Fitting a nanobody to a YecA family protein

The site on this target, a YecA family protein from Gammaproteobacteria, mixes nonpolar side chains with many acidic ones across helices and a loop. Covering nonpolar surface is generally favorable, but stripping water from a charge is costly, and a binder must reconcile the two. Every structure and binding outcome here comes from computation, and none from measurement.

Target sequence: MATALPDHDDIADLFVRLGALYPPAELHGFFVGQVVVGERIDEKQLREQAAQLLDVDSFGDADWPHLLRLYQVAVEQLGGDIGAMTLFLPGDDVDLDQRVSAVGSWCQGFLTGFAMAGKQREKNEGAQQYSTTVSEVLTDIAAISQAGLDTEQSEEAERQFSELVSYLEMAVVSVFVECCSQARRAGEHPAPKQVH

Starting nanobody (VHH) sequence: EVQLVESGGGVVQPGGSLRLSCAASGFTVSSHIMSWVRQAPGKGPEWVSSIFRAFGGTLYADSVKGRFTISRDNSKNTLYLQMNSLRPEDTALYYCARDIILSGSIRGDYSSQGTLVTVSS

Here is the predicted structure of the unmutated complex.
Amino acid sequence: MATALPDHDDIADLFVRLGALYPPAELHGFFVGQVVVGERIDEKQLREQAAQLLDVDSFGDADWPHLLRLYQVAVEQLGGDIGAMTLFLPGDDVDLDQRVSAVGSWCQGFLTGFAMAGKQREKNEGAQQYSTTVSEVLTDIAAISQAGLDTEQSEEAERQFSELVSYLEMAVVSVFVECCSQARRAGEHPAPKQVH
Amino acid sequence: EVQLVESGGGVVQPGGSLRLSCAASGFTVSSHIMSWVRQAPGKGPEWVSSIFRAFGGTLYADSVKGRFTISRDNSKNTLYLQMNSLRPEDTALYYCARDIILSGSIRGDYSSQGTLVTVSS
């Protein structure tokens, strides 16, 4: 299983070539927001939504697979036995200010993706009743997306940033569990696992 | 329109306790991340603690972990900081702030006098 995110520098270079208006973290947040709702989306629709998010006309066939991998990793991480998730951010060798800004963009993308997938799920399954936990996490993510994060580089600031990222990763997993445990996937698979 | 009013500061001996309050108006504290920041005389601002809405989530500066507890009362639209085992180095002017996380800087949307805590024998 390829559960590793692609190299952030490679995706950032691609974003520059595409003329994307938003950073890679925003696209990843957007994809994760959709995955946690549990609404199925076909690849064509996902490709169109990603192009719309990034304000590009379309993706070439050579480029799209690299962006799609962000979505596929999110599906694998959240749906796996461990239920873990990793935010797609610039590496630790990048200035803290830039990584902090990327977290904000990630949160904005997440809220957009969650809202879009939630709207689609509502059309398919009727009004959604999200738990208090989901509502509180969404409130925190919205606040983080708008928060002033003024951090000078220091070892304490790096540790505190790491704790914030860990909080977000745990909170997102909790949203996935709440939203997708109701899908009853484990109890509604009548086809047995057969190899021929 | 957004106002934050701190209170509860005072003079206390080392090892003592204080509870600070921050009354908010113009917004709902439960809709934001709320934080405490302090500034010791002659020093720059220092982020102390933040509280999230979900899971009772909180973050603390290393210097106050285990001694301070941030909380909120949504019915009173008020943020609190319970300070125990106070030390002389906790002497500072304490401010609450909205939507500031891990920041030593004070942003312009906090408009307050702060509340002074003095820890001395």
């Amino acid at each position: 299983m390829a559960t590793a995110l692609p190299d952030h520098d490679d995706i950032a270079d691609l974003f520059v070539r595409l003329g994307a208006l938003y950073p890679p973290a925003e696209l990843h947040g957007f994809f994760v927001g959709q995955v946690v709702v549990g609404e199925r989306i076909d690849e064509k629709q996902l490709r169109e939504q990603a192009a719309q998010l990034l304000d590009v006309d379309s993706f070439g066939d050579a480029d799209w697979p690299h962006l799609l991998r962000l979505y596929q990793v999110a599906v694998e991480q959240l749906g796996g036995d461990i239920g873990a998730m990793t935010l797609f951010l610039p590496g630790d060798d990048v200035d803290l200010d830039q990584r902090v800004s990327a977290v904000g963009s990630w949160c904005q993308g997440f809220l957009t993706g969650f809202a879009m997938a939630g709207k689609q799920r509502e059309k398919n399954e009727g009004a959604q009743q999200y738990s208090t936990t989901v509502s509180e996490v969404l409130t925190d993510i919205a606040a983080i997306s708008q928060a002033g994060l003024d951090t000078e580089q220091s070892e304490e600031a790096e540790r505190q940033f790491s704790e914030l990222v860990s909080y977000l990763e745990m909170a997102v997993v909790s949203v996935f569990v709440e939203c997708c445990s109701q899908a009853r996937r484990a109890g509604e698979h009548p086809a047995p696992k057969q190899v021929h | 329109e957004v106002q934050l009013v701190e209170s509860g500061g005072g003079v206390v001996q080392p090892g003592g306790s204080l509870r600070l309050s921050c009354a908010a108006s113009g917004f709902t504290v439960s809709s934001h991340i709320m934080s405490w920041v302090r500034q010791a005389p002659g020093k720059g601002p220092e982020w102390v603690s933040s509280i999230f809405r979900a899971f009772g989530g909180t973050l603390y500066a290393d210097s106050v972990k285990g001694r301070f507890t941030i909380s909120r009362d949504n019915s009173k639209n008020t943020l609190y900081l319970q300070m125990n085992s106070l030390r002389p180095e906790d002497t500072a002017l304490y401010y609450c702030a909205r939507d500031i996380i891990l920041s030593g800087s004070i942003r312009g949307d906090y408009s307050s006098q702060g509340t002074l805590v003095t820890v001395s024998s």

Residues are numbered sequentially along each chain, without an antibody numbering scheme. All mutations are in the binder, and each variant is made from and compared with the running best, initially the starting design.

1. Q: What follows from S to Q at position 31, F to Y at position 52 and A to L at position 54? A: Predicted affinity falls sharply, and the variant is dropped. Originally, binder F52 rests against target D140, L164 and Y167, binder A54 fits against target E136 and V137, and binder S31 grazes target T139. The variant has no reliable placement. Larger side chains may crowd the site, but no single mutation can be blamed.

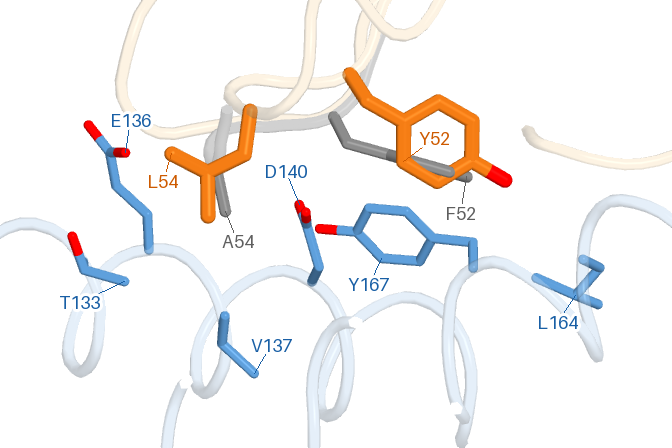
A to L at position 54 and F to Y at position 52 near target V137, D140 and Y167, with old side chains gray, new ones orange and target residues blue. The close-ups each come from a single predicted structure, whose polar contacts are dashed; the text goes by what most predictions agree on, which may be fewer bonds.

2. Q: What about I to L at position 100 with R to L at position 107? A: The pair is predicted to weaken binding greatly and is discarded. Binder I100 has no consistent partner beforehand, and binder R107 only brushes target G148. These sparse contacts do not explain why the variant lacks a dependable pose.

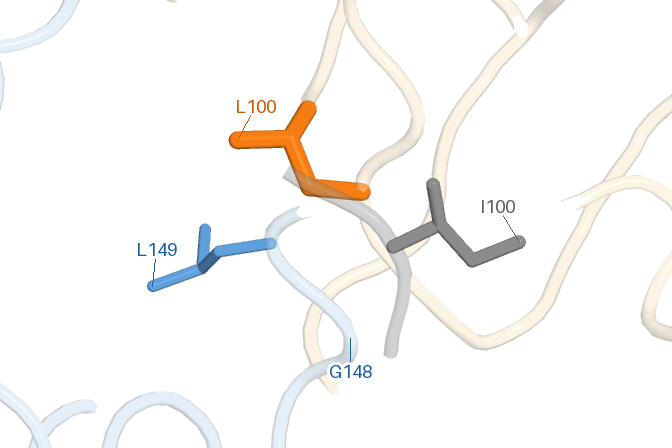
I to L at position 100, overlaid on the earlier pose beside target G148 and L149.

3. Q: How do I to L at position 100, I to V at position 101 and I to K at position 106 fare together? A: Predicted affinity rises substantially, making this the running best. Binder L100 now reaches target L149 and L164. Position 101 trades packing against target I144, A147 and L149 for a backbone hydrogen bond to target Q160, and binder K106 adds one to target D150. Binder L102 leaves target L164 and gains target V100 and T151. The binder loop seems to settle into a better fit, despite two hydrogen bonds lost elsewhere, though the credit cannot be divided.

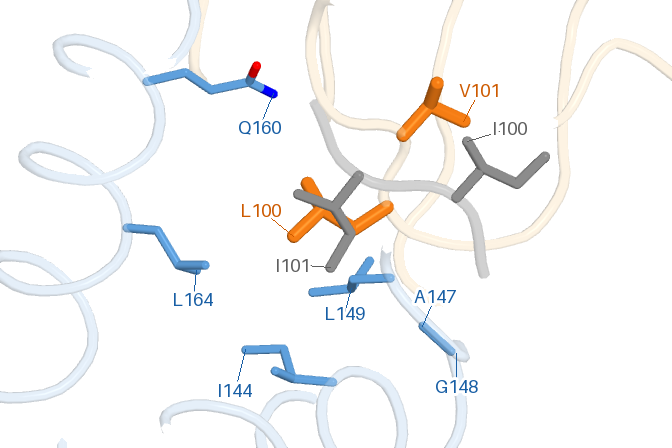
I to V at position 101 and I to L at position 100 among target I144, L149, Q160 and L164.

4. Q: What does R to A at position 53 do? A: Predicted affinity is essentially unchanged, and the running best keeps arginine. Alanine gives up a salt bridge to target E136, but touches target E136 and T139 and retains the backbone hydrogen bond to target D140. A few contacts elsewhere also lapse. The salt bridge appears to offer little net benefit.

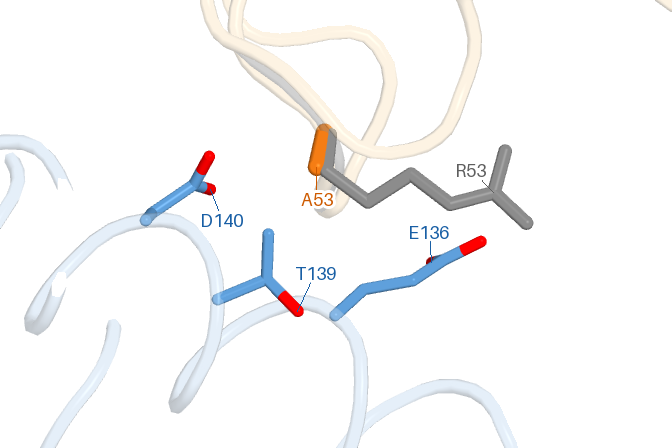
R to A at position 53 beside target E136, T139 and D140.

5. Q: What comes of G to S at position 104? A: Predicted affinity falls steeply, so glycine stays. Binder G104 shares a backbone-to-backbone hydrogen bond with target E152, whereas the serine variant cannot be placed with confidence. Glycine may permit a turn or close approach that a side chain hinders.

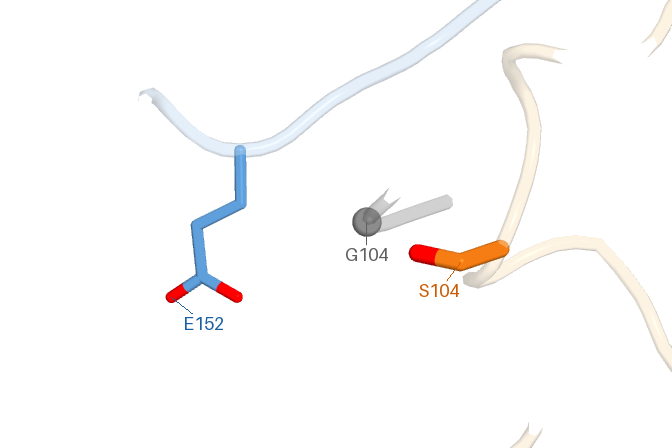
G to S at position 104, superimposed on the earlier pose near target E152.

6. Q: How does L to I at position 102 fare? A: It is predicted to weaken binding, and leucine is retained. Both isomers touch target T151 and Q160, but isoleucine exchanges target V100 and L149 for A157. Binder S105 also loses its hydrogen bond to target D150. Branching nearer the backbone probably suits this nonpolar patch less well.

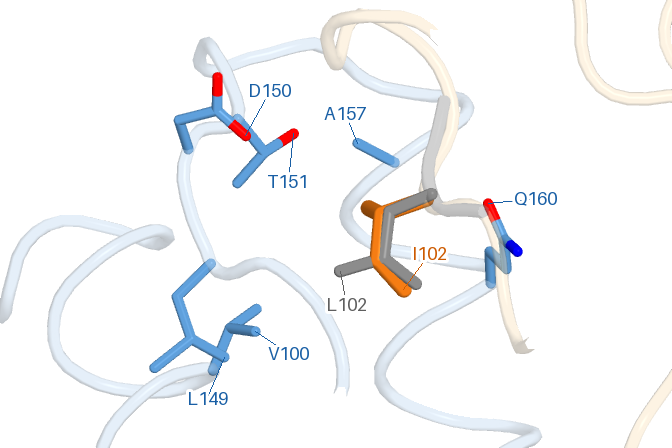
L to I at position 102 among target V100, L149, T151, A157 and Q160.

7. Q: What happens with R to Y at position 53, F to Y at position 55 and L to N at position 102? A: Predicted affinity falls a long way, and none is kept. Binder R53 ordinarily pairs with target E136, while binder F55 lies across target T133, V137, Y167, M170, A171 and S174. No trustworthy pose emerges for the variant. Adding polar groups at the largely nonpolar contacts of positions 55 and 102 is a plausible cause, though neither is isolated.

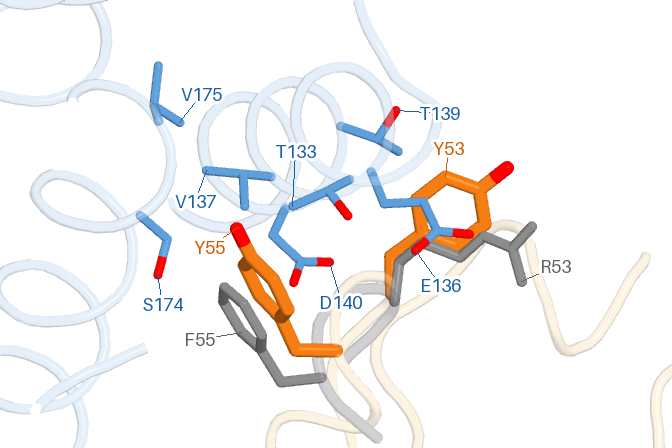
F to Y at position 55 and R to Y at position 53 near target T133, E136, V137 and S174.

8. Q: What about F to W at position 55 with G to A at position 57? A: Together they are predicted to strengthen binding, and both enter the running best. Tryptophan meets the same target residues as phenylalanine, perhaps covering them more fully. Binder A57 touches target Y167, where glycine had no steady partner. Either mutation could supply the gain, which comes even as binder I33 loses contact with target I144.

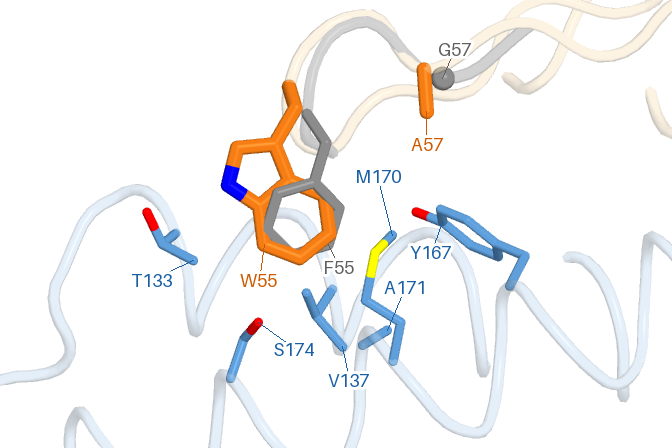
F to W at position 55 and G to A at position 57 beside target V137, Y167, M170 and A171.

9. Q: What is the effect of W to D at position 55? A: Predicted affinity falls drastically, so tryptophan remains. Its broad ring covers the patch around target V137, Y167 and M170, and with aspartate no convincing complex is modelled. A short, charged side chain presumably covers little of this surface and is costly to bury.

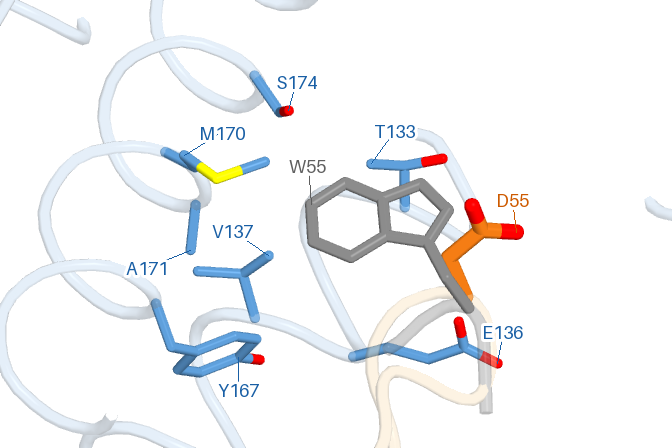
W to D at position 55 near target E136, V137, Y167 and M170.

10. Q: How does R fare in the mutation F to R at position 52? A: It is predicted to weaken binding severely and is set aside. Phenylalanine contacts target D140, L164 and Y167, while the arginine variant's placement is uncertain. Although arginine could in principle pair with the aspartate, the nonpolar packing appears to matter more.

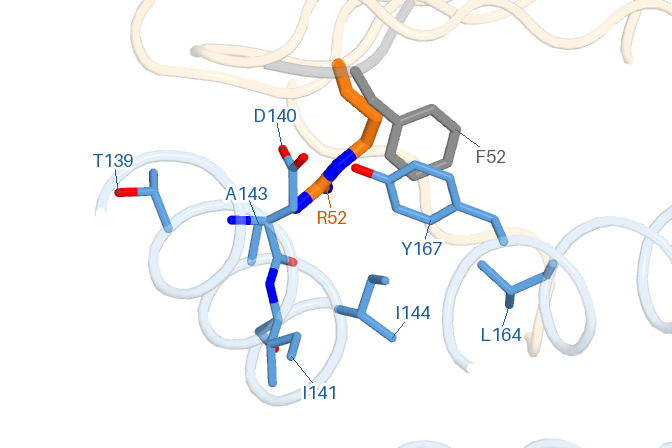
F to R at position 52, laid over the earlier pose with target D140, L164 and Y167.

11. Q: And F to H at position 52? A: Predicted affinity falls far below that of the running best, which keeps F52. Histidine offers a ring for the space beside target D140, L164 and Y167, yet yields no dependable pose. That ring may be too small or too polar.

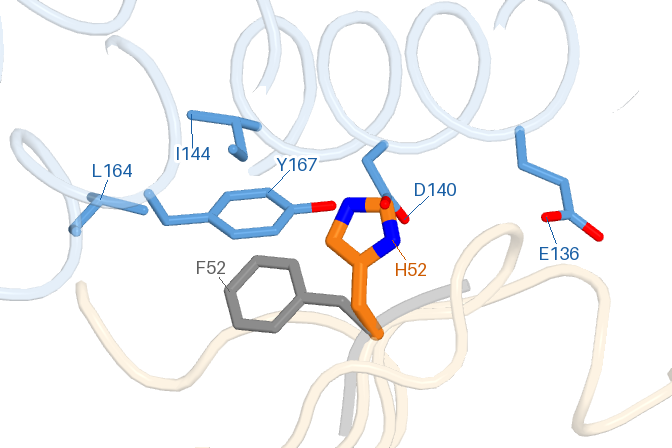
F to H at position 52, overlaid on the earlier pose with target D140, L164 and Y167.

12. Q: What results from F to Y at position 52, V to N at position 101 and R to Q at position 107? A: The set is predicted to weaken binding greatly and is dropped. The mutations affect binder F52's packing site, binder V101, with its backbone hydrogen bond to target Q160, and binder R107, which hydrogen-bonds to the backbone of target A147. New contacts cannot be assigned reliably. Both variants carrying Y52 fare poorly, casting suspicion on its hydroxyl, but each includes other mutations.

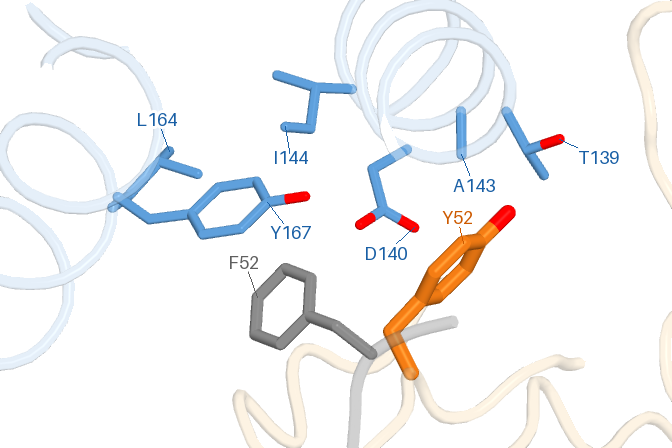
F to Y at position 52 among target D140, I144, L164 and Y167.

13. Q: What does A to H at position 54 do? A: Predicted affinity falls sharply, and alanine stays. Binder A54 nestles against target E136 and V137, with a backbone hydrogen bond to target D140. Histidine leaves no credible pose, as with the earlier variant carrying leucine here, suggesting room for only a small side chain.

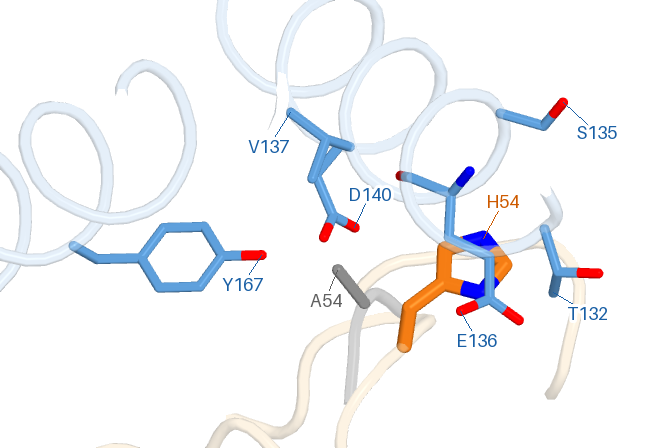
A to H at position 54, superimposed on the earlier pose near target E136, V137 and D140.

14. Q: How does R to A at position 53 fare in the present running best? A: Predicted affinity rises, and the mutation is carried forward. Alanine loses contact with target T139 but still touches target E136 and keeps the backbone hydrogen bond to target D140. Unlike in variant 4, the arginine being replaced makes no salt bridge, so trimming this flexible side chain may cost less. A like-charge encounter between binder D62 and target E163 also disappears, which may help.

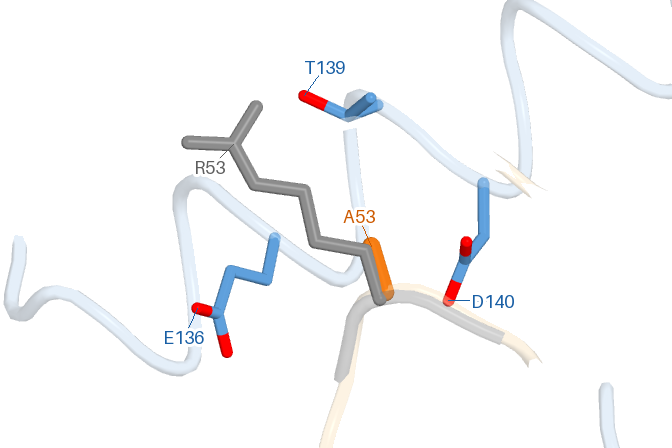
R to A at position 53 with target E136, T139 and D140.

15. Q: What about W to F at position 55 with G to S at position 104? A: Predicted affinity falls steeply, leaving the running best as it is. Phenylalanine keeps tryptophan's partners, but serine loses glycine's light touch on target T151 and E152. Neighboring binder S103 loses its backbone hydrogen bond to target T151 and its packing against target E156 and A157. Variant 5 points to serine as the likelier cause, though the smaller ring may contribute.

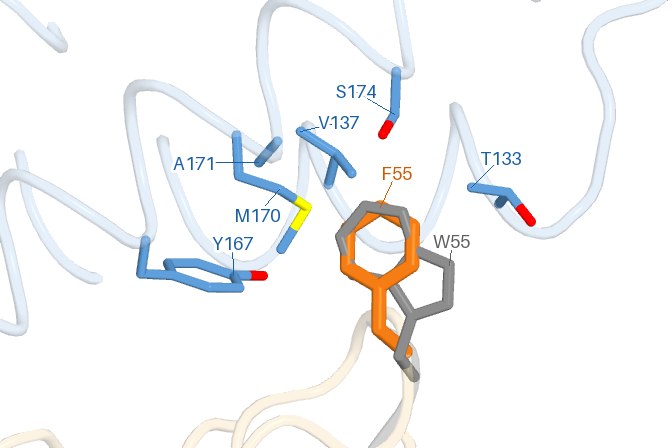
W to F at position 55 beside target V137, Y167, M170 and A171.

The overall best is variant 14, with predicted affinity far above the start and a confidently modelled interface. Its new residues are A53, W55, A57, L100, V101 and K106.

Final sequence: EVQLVESGGGVVQPGGSLRLSCAASGFTVSSHIMSWVRQAPGKGPEWVSSIFAAWGATLYADSVKGRFTISRDNSKNTLYLQMNSLRPEDTALYYCARDLVLSGSKRGDYSSQGTLVTVSS

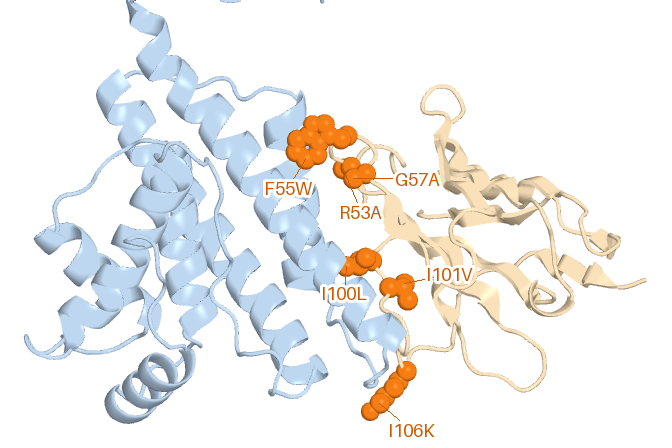
The whole final complex, with the target pale blue, the binder pale orange and side chains that differ from the start as orange spheres.

For this target, the predictions favor two groups of nonpolar binder side chains. In one, F52 meets target L164 and Y167, and a large aromatic, here W55, covers the patch around target V137 and M170, with small alanines at 53, 54 and 57. In the other, binder L100 and L102 meet target L149, while backbone hydrogen bonds from binder V101, S103 and K106 engage target D150, T151 and Q160. Binder D62 and K65 add salt bridges to target R159 and E163, respectively, though their value is untested. The predictions argue against charged or polar replacements at binder positions 52 and 55, bulk at 54, isoleucine at 102, and trading glycine for serine at 104.